The target was a DUF7674 domain-containing protein from Chitinophaga, and the binder was a 116-residue nanobody. The site was a patch of helices and adjoining loops, drawn mostly from the N-terminal part of the target. All the structures and changes in binding described here came from computation, and none was checked by experiment.

Target sequence: MINQYEVPALIEDTVPVLRKALHQFPAVFHIYETVTCLSNYTLQQLRERHYSRAMPCLQLAGRLYERGNAVVKSAIEAHFLPALSAIPVADAVNRIKLYSLIPASLYNQFIQQQLSGHTQINPQ

Starting nanobody: QLQLVESGGGLVQAGGSLRLSCTASGSIYGAGWFRQGPGKEREFVAVIEWIGGSTYYVDSVKGRFTISRDNAKNTLYLQMNSLKSEDTAVYYCAALAAPHSYTAYWGKGTRVTVSS

A model of the two together, with the target as the first chain:
């Protein structure tokens, strides 16, 4: 099981360009900010349609969610998956491609977050 | 400013043991051991949390290394047993001086060399 203190090194190994960003703060002690670095980069690559660069990031997030402890899973749910919702609904090509790239381990949680985002408005 | 001083490194044969110490100049919150092998990036080895004392280890050292602390001495320890050549690295301690601080303090490191 992957713990939160292993995550910065796993990100640096998979996405070396993020090494500088992760060294701007004590990433090993700040799992949410660490995961946010990954999610921001992934979102940027998806917005620019760099799918070959986004795919390893999505695969890493899937592995962290599947094999991570409760703290790591919660960080993926709270700080990785919501960032993917920033891709506009009207950008249908990009959203279809995103759906094709999301790892199986994340798919149900991602879809639940999309549906819950529409039901967070006052449920009177 | 928090100062951290590591000691206990040295040359040891595979299968041997070492105990690393890290003495802090003040109170610490969340502390851990990290290592950087030749030509490699620094990696997490072990952390002990300041609330509850929960311990975490990288998989490659589980069952062989034990992190502990002595609050009276402001000292963090790493007991390293069954050492392997892959454990050769400079070992660093790191700690936060306050809960959830965005500033971590690092020691200068202590060298561990495991010979076959």
């Amino acid at each position: 099981m992957i713990n939160q203190y292993e995550v910065p090194a796993l990100i640096e190994d998979t996405v070396p360009v993020l090494r500088k960003a992760l060294h701007q703060f004590p990433a090993v002690f700040h799992i949410y900010e660490t995961v946010t670095c990954l999610s921001n980069y992934t979102l940027q690559q998806l917005r620019e349609r760099h799918y070959s660069r986004a795919m390893p990031c999505l695969q890493l997030a899937g592995r962290l969610y599947e094999r991570g402890n409760a703290v790591v899973k919660s960080a993926i749910e709270a700080h990785f998956l919501p960032a993917l919702s920033a891709i506009p609904v009207a950008d249908a090509v990009n959203r279809i491609k995103l759906y094709s790239l999301i790892p199986a381990s994340l798919y149900n949680q991602f879809i639940q977050q999309q549906l819950s985002g529409h039901t967070q408005i006052n449920p009177q | 400013q928090l100062q951290l001083v590591e000691s206990g490194g040295g040359l040891v044969q595979a299968g041997g043991s070492l105990r690393l110490s890290c003495t802090a100049s003040g109170s610490i919150y969340g502390a851990g051991w990290f290592r950087q092998g030749p030509g490699k990036e620094r990696e997490f080895v072990a952390v002990i949390e300041w609330i509850g004392g929960s311990t975490y280890y990288v998989d490659s050292v589980k069952g062989r290394f034990t992190i502990s602390r002595d609050n009276a001495k402001n000292t963090l320890y790493l007991q390293m047993n069954s050492l392997k050549s892959e454990d050769t690295a400079v070992y660093y301690c790191a700690a936060l001086a306050a809960p959830h601080s965005y500033t971590a303090y690092w020691g200068k490191g202590t060298r561990v060399t495991v010979s076959s």

Residues are numbered sequentially along each chain, without an antibody numbering scheme. In the starting model, the nanobody's F44, V47, E49 and Y56 gathered around target Y5, while its F34, V47 and L96 lay against target F29. Binder S101, Y102 and A104 met the stretch of target from P26 to E33.

## Candidate 1: Y56D

Binder Y56 lay against target N3, Q4 and Y5, and this mutation replaced it with aspartate. In the prediction, Y56D seemed to hurt binding badly. The variant could not be placed reliably on the target. A short, charged side chain probably could not cover the surface that the ring had covered, and the starting design remained the current lead.

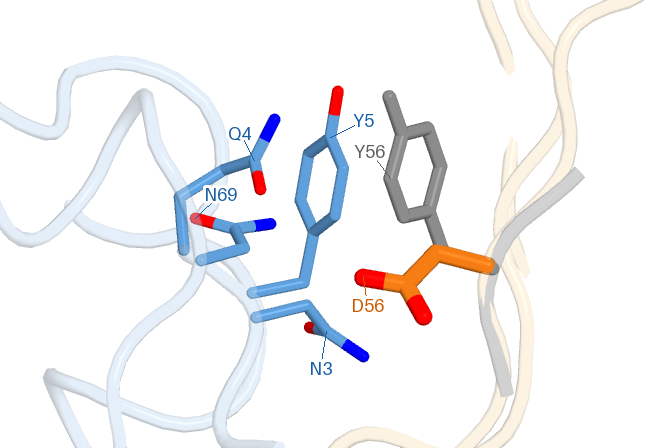
Y56D laid onto the earlier design's pose, with the old side chain in gray, the new one in orange and target N3, Q4, Y5 and N69 in blue. Throughout, dashed lines are the polar contacts of just the one model drawn; the text follows the consensus of the predictions, so the two can differ.

## Candidate 2: Y56N

The same tyrosine, with its contacts to target N3, Q4 and Y5, next became asparagine. In this binder, Y56N was predicted to reduce binding sharply, and again no trustworthy complex emerged. Asparagine is neutral and about the size of aspartate, so the loss of the aromatic ring looked a better explanation for both results than charge.

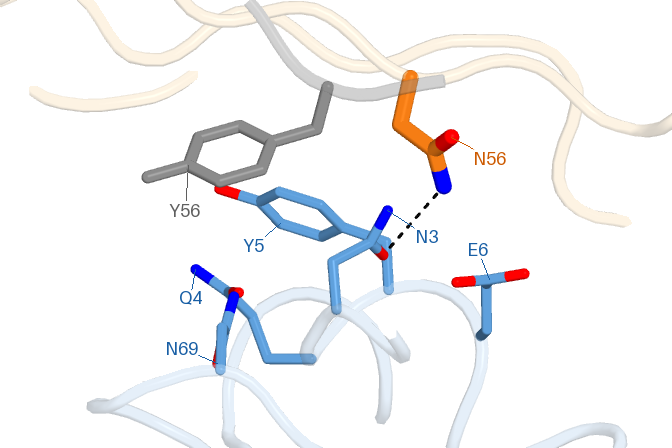
Y56N beside target N3, Q4, Y5, E6 and N69.

## Candidate 3: A98G

A98, in the nanobody's CDR3 loop, had no consistent contact with the target and was trimmed to glycine. Modelled with the target, the A98G variant was seemingly a weaker binder, and its position was uncertain. Contacts did not explain this, although glycine may have loosened a loop that carried several interface residues.

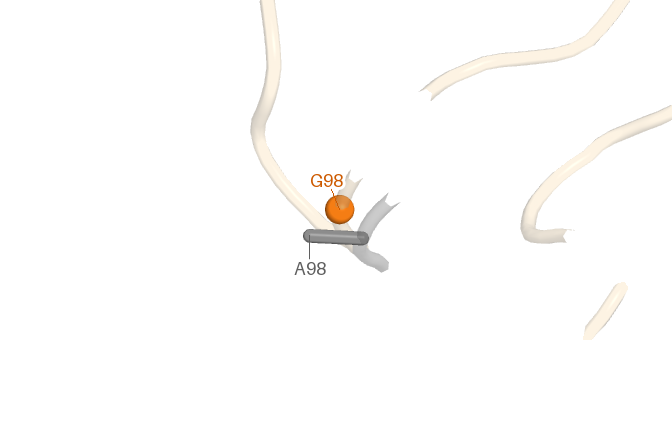
A98G, with no target residue near enough to be drawn.

## Candidate 4: H100T

Binder H100 only grazed target H30 before it was changed to threonine. The mutation seemed not to matter for predicted binding. Threonine made no lasting contact with the target, which suggested that the histidine's light touch had contributed little. H100T was not carried forward.

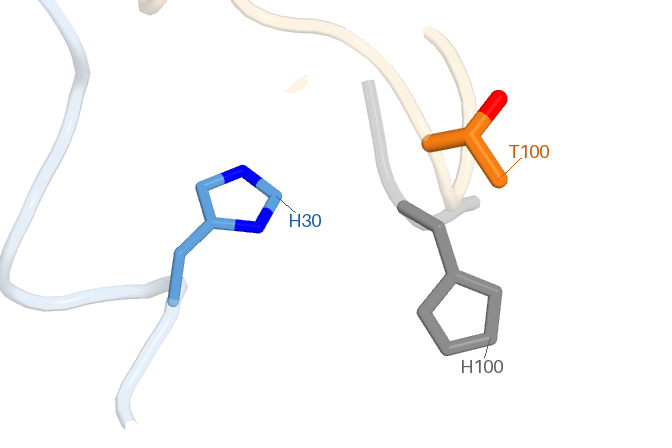
H100T near target H30.

## Candidate 5: Y102I

Isoleucine replaced binder Y102, which had rested against target H30 and E33 and formed a hydrogen bond to E33. In this nanobody, Y102I greatly reduced predicted binding. No dependable binding geometry was found. Isoleucine is shorter than tyrosine and cannot hydrogen-bond through its side chain, so it was probably a poor partner for the glutamate.

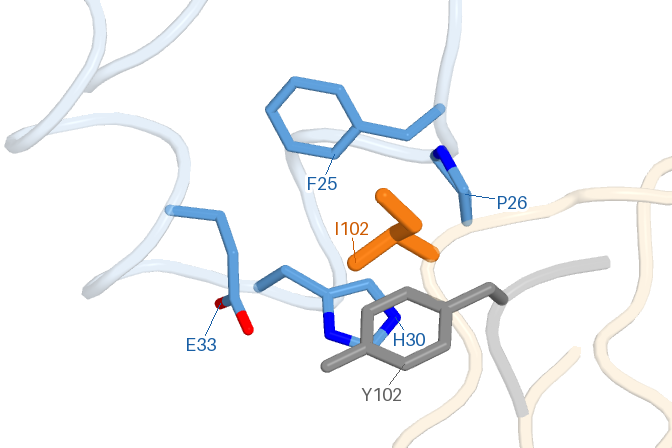
Y102I with target F25, P26, H30 and E33.

## Candidate 6: V47F and Y102F

Two binder residues became phenylalanine: V47, which touched target Y5 and F29, and Y102, which touched target H30 and hydrogen-bonded to E33. The modelled double variant appeared to be a much weaker binder and had no well-defined placement. A ring at position 47 may have crowded the two target aromatics, and removing the hydroxyl at 102 ruled out that side chain's hydrogen bond. Neither mutation was tried alone, so their effects could not be separated.

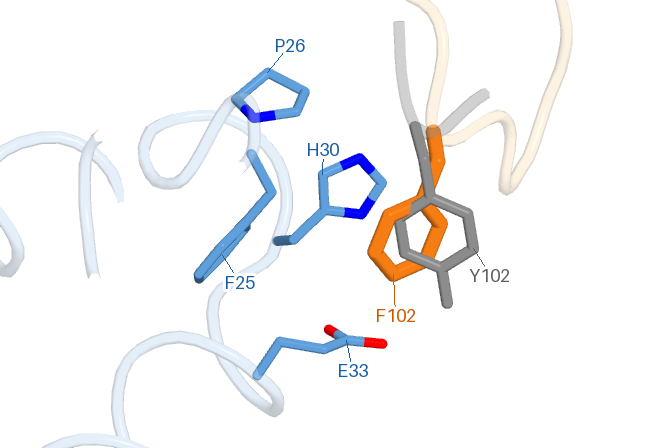
Y102F with target F25, P26, H30 and E33.

## Candidate 7: Y102R

Here binder Y102, the neighbour of target H30 and hydrogen-bond partner of E33, became arginine. Y102R seemed to help binding in the prediction. The arginine formed a salt bridge with E33, although the packing against H30 was gone. Its length and positive charge probably suited the carboxylate better than a neutral hydroxyl did, a reading consistent with the poor showing of isoleucine and of the pair containing phenylalanine. This variant became the current lead.

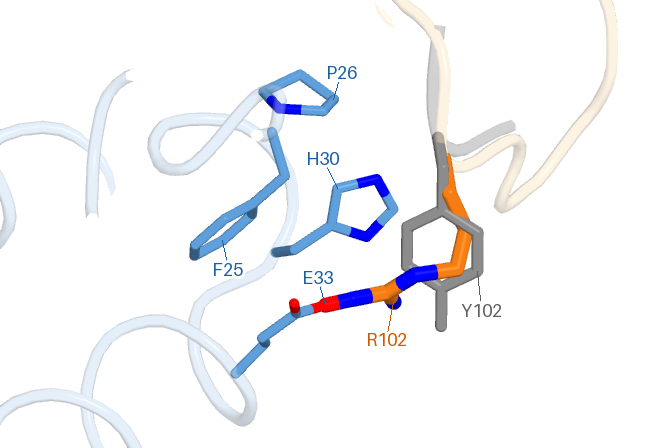
Y102R with target F25, P26, H30 and E33.

## Candidate 8: G30S

Binder G30, which only brushed target F29, was changed to serine. In this binder, G30S was predicted to boost binding. Serine now rested against the F29 ring. The small side chain may have filled a gap, and replacing glycine may also have steadied the local backbone. The mutation joined Y102R in the current lead.

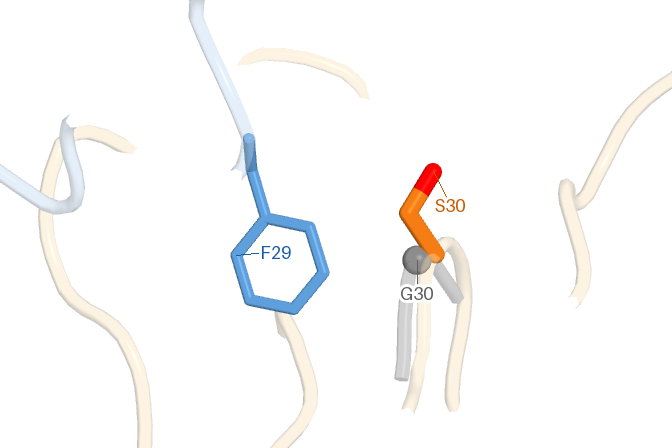
G30S beside target F29.

## Candidate 9: A104F

In the current lead, the methyl group of binder A104 sat against target P26 and F29, and this candidate put phenylalanine there. The A104F variant, modelled with the target, was seemingly a far weaker binder. It found no convincing docked arrangement. Alanine already reached both target residues, so there was probably no room for an added ring.

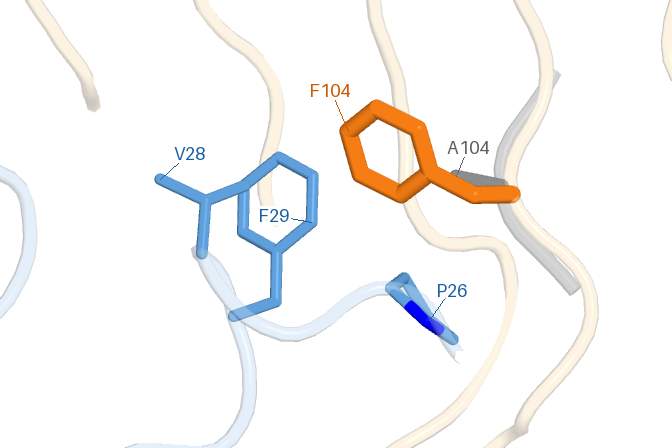
A104F laid onto the earlier design's pose, with target P26, V28 and F29.

## Candidate 10: V47M and S101D

This candidate combined V47M with S101D. Binder V47 had contacted target Y5 and F29, and binder S101 had made a backbone hydrogen bond to target H30. Together, the mutations seemed to help predicted binding.

Methionine kept both aromatic contacts, and aspartate kept the backbone hydrogen bond. Elsewhere, binder A94 gained contact with target F29 and binder R102 with target F25, while binder F34 lost its contact with F29. A flexible methionine may have let the hydrophobic patch settle more snugly, but the aspartate could equally have influenced the loop, and neither could be credited alone. Both were carried forward, so the current lead now held G30S, V47M, S101D and Y102R.

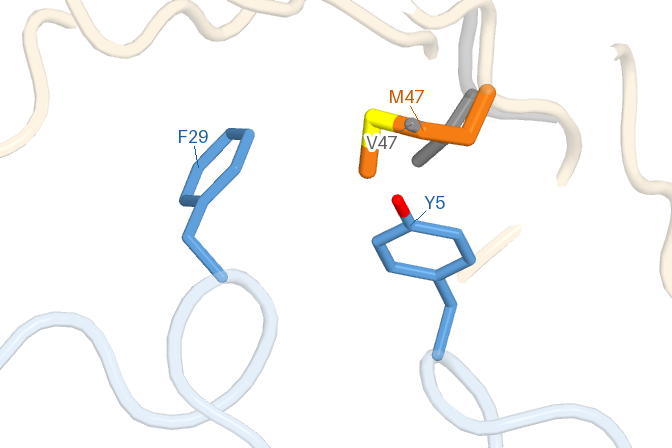
V47M with target Y5 and F29.

## Candidate 11: A104W

Binder A104, still against target P26 and F29, was replaced with tryptophan. In this background, A104W cut predicted binding severely, and the complex could not be modelled with confidence. As with phenylalanine, the likely cause was a large ring forced into a space suited to a methyl group.

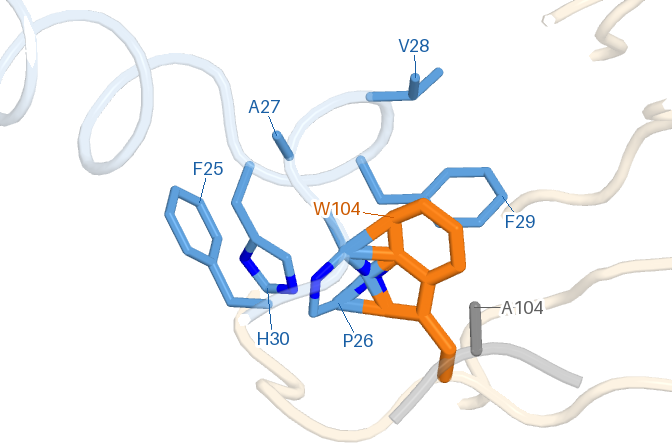
A104W beside the target stretch from F25 to H30.

## Candidate 12: A94M and P99Y

Methionine replaced binder A94, which touched target F29, and tyrosine replaced binder P99, which only skimmed target H30. In the modelled complex, this variant looked like a weaker binder. M94 reached target V28 as well as F29, Y99 still made only glancing contact with H30, and binder A104 lost its contact with target P26. The added bulk at 94 may have displaced the loop, or the loss of proline may have changed its shape. Neither mutation was kept.

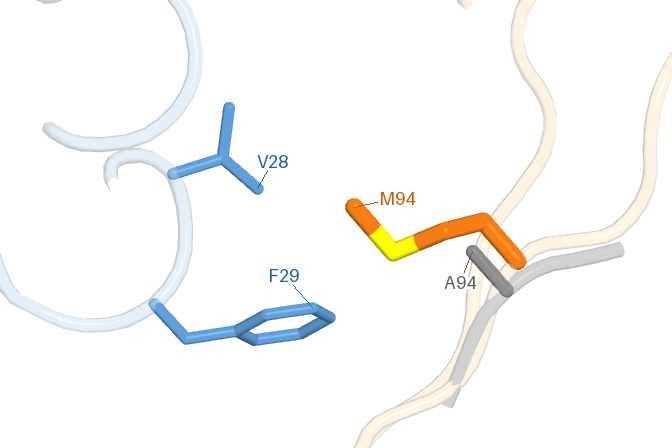
A94M with target V28 and F29.

## Candidate 13: A104L

This mutation put leucine in place of binder A104, next to target P26 and F29. By the prediction, A104L seemed to hurt binding greatly, and it left no reliable bound structure. An aliphatic side chain had now fared like the two aromatic ones, which pointed to size as the probable limit at this position.

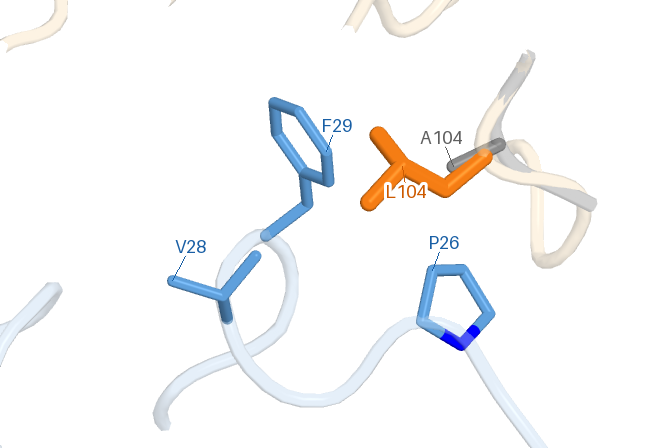
A104L laid onto the earlier design's pose, with target P26, V28 and F29.

## Candidate 14: Y56H

Binder Y56, still spanning target N3, Q4 and Y5, was changed to histidine. In this binder, Y56H reduced computed binding. Histidine held on to Y5 but no longer lay against N3 or Q4. The setback was milder than with aspartate or asparagine, though those were made in an earlier lead. A smaller ring apparently did part of the tyrosine's job, and Y56 stayed.

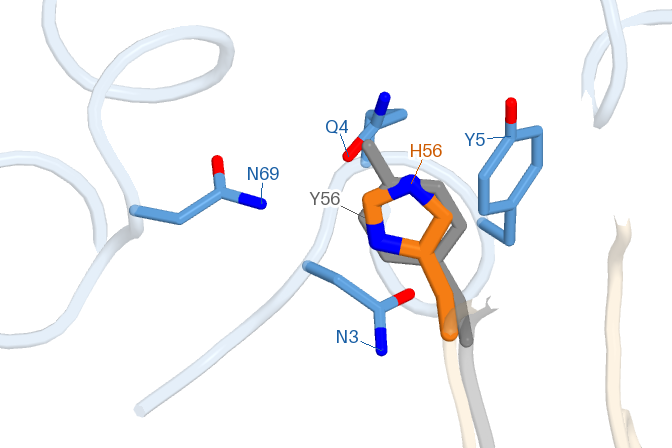
Y56H with target N3, Q4, Y5 and N69.

## Candidate 15: L96V and R102V

Valine replaced both binder L96, which leaned on target F29, and binder R102, which touched target F25 and paired with E33. When modelled, the variant was seemingly a much poorer binder, with no credible placement on the target. Valine could not form the salt bridge at 102 and may have fallen short of F29 at 96. The earlier isoleucine result cast suspicion on R102V, but the share due to L96V was unknown.

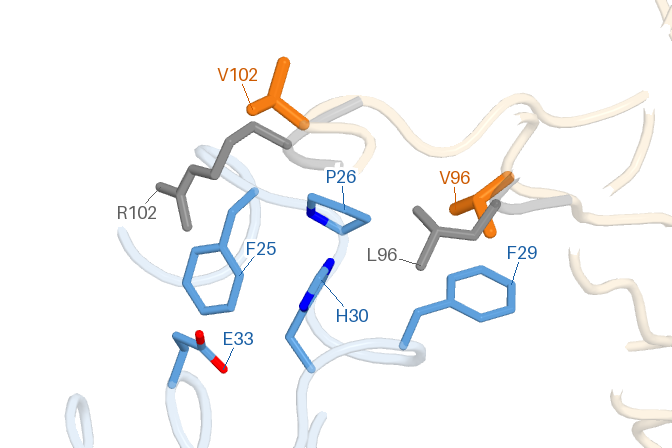
R102V and L96V with target F25, P26, F29, H30 and E33.

## Candidate 16: E49M

Binder E49 both hydrogen-bonded to target Y5 and lay against it, and here it became methionine. E49M seemed to do heavy damage to predicted binding, and the nanobody's position became uncertain. Methionine has similar reach but lacks the carboxylate, so the polar interaction with Y5 was probably what mattered.

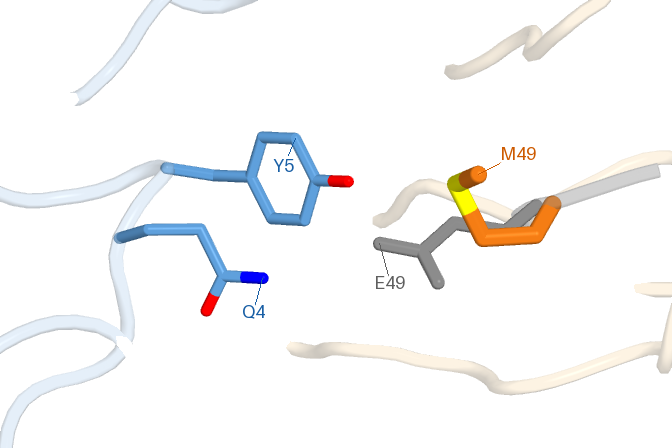
E49M laid onto the earlier design's pose, with target Q4 and Y5.

## Candidate 17: H100P and R102Y

Proline replaced binder H100, which lightly touched target H30, and tyrosine returned in place of binder R102, the partner of target F25 and E33. In this binder, the pair was predicted to reduce binding markedly.

P100 had no persistent target contact, and Y102 merely grazed H30 without recovering its original hydrogen bond to E33. Binder D101 also lost its backbone hydrogen bond to H30, and binder Y56 lost contact with target Q4. Since tyrosine had engaged E33 in the starting design, proline may have distorted the loop on top of the lost salt bridge, although H100P was never tried alone. The current lead was unchanged.

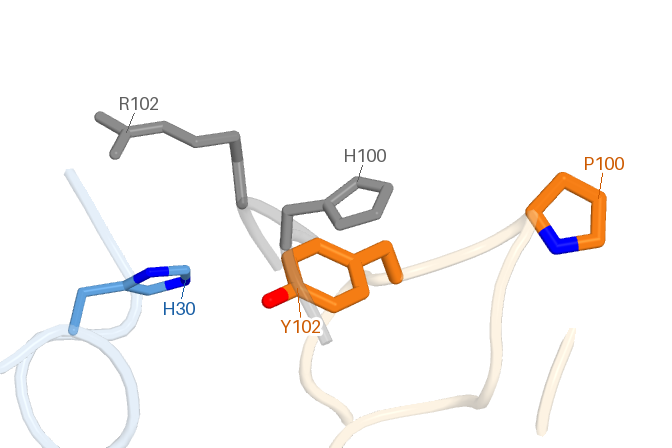
R102Y and H100P near target H30, with the old binder laid onto the new pose.

## The best design

The best design of the series was candidate 10, carrying G30S, V47M, S101D and Y102R. It was predicted to bind far better than the starting nanobody, and its interface was modelled with moderate confidence.

Final nanobody: QLQLVESGGGLVQAGGSLRLSCTASGSIYSAGWFRQGPGKEREFVAMIEWIGGSTYYVDSVKGRFTISRDNAKNTLYLQMNSLKSEDTAVYYCAALAAPHDRTAYWGKGTRVTVSS

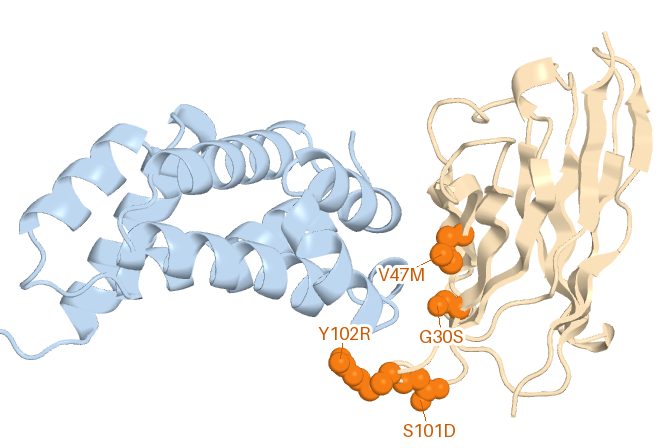
The whole final complex, with the target in pale blue, the binder in pale orange and the side chains that differ from the start as orange spheres.

## What the target wanted from a binder

Around target Y5, the predictions favored a broad aromatic ring and a polar partner. Binder Y56 covered target N3, Q4 and Y5, and binder E49 supplied the hydrogen bond to Y5. Binder F44 and the backbone of Y57 also contacted this region, though neither residue was varied.

Around target F29, they favored close packing without excess bulk. The best model had M47, A94, L96 and A104 of the binder against that ring, and alanine was strongly preferred at 104 over all three larger residues tried. Serine was favored over glycine at binder position 30, although its contact with F29 was not evident in the final model. M47 was supported only together with D101, which kept the backbone hydrogen bond to target H30.

Opposite target E33, the predictions favored a long side chain able to donate hydrogen bonds at binder position 102, with positively charged arginine the best of those tried. Binder position 100 tolerated threonine, but glycine at 98 was disfavored, and proline at 100 was suspect. The clearest things to avoid were a smaller side chain at 56, a nonpolar one at 49 or 102, and added bulk at 104.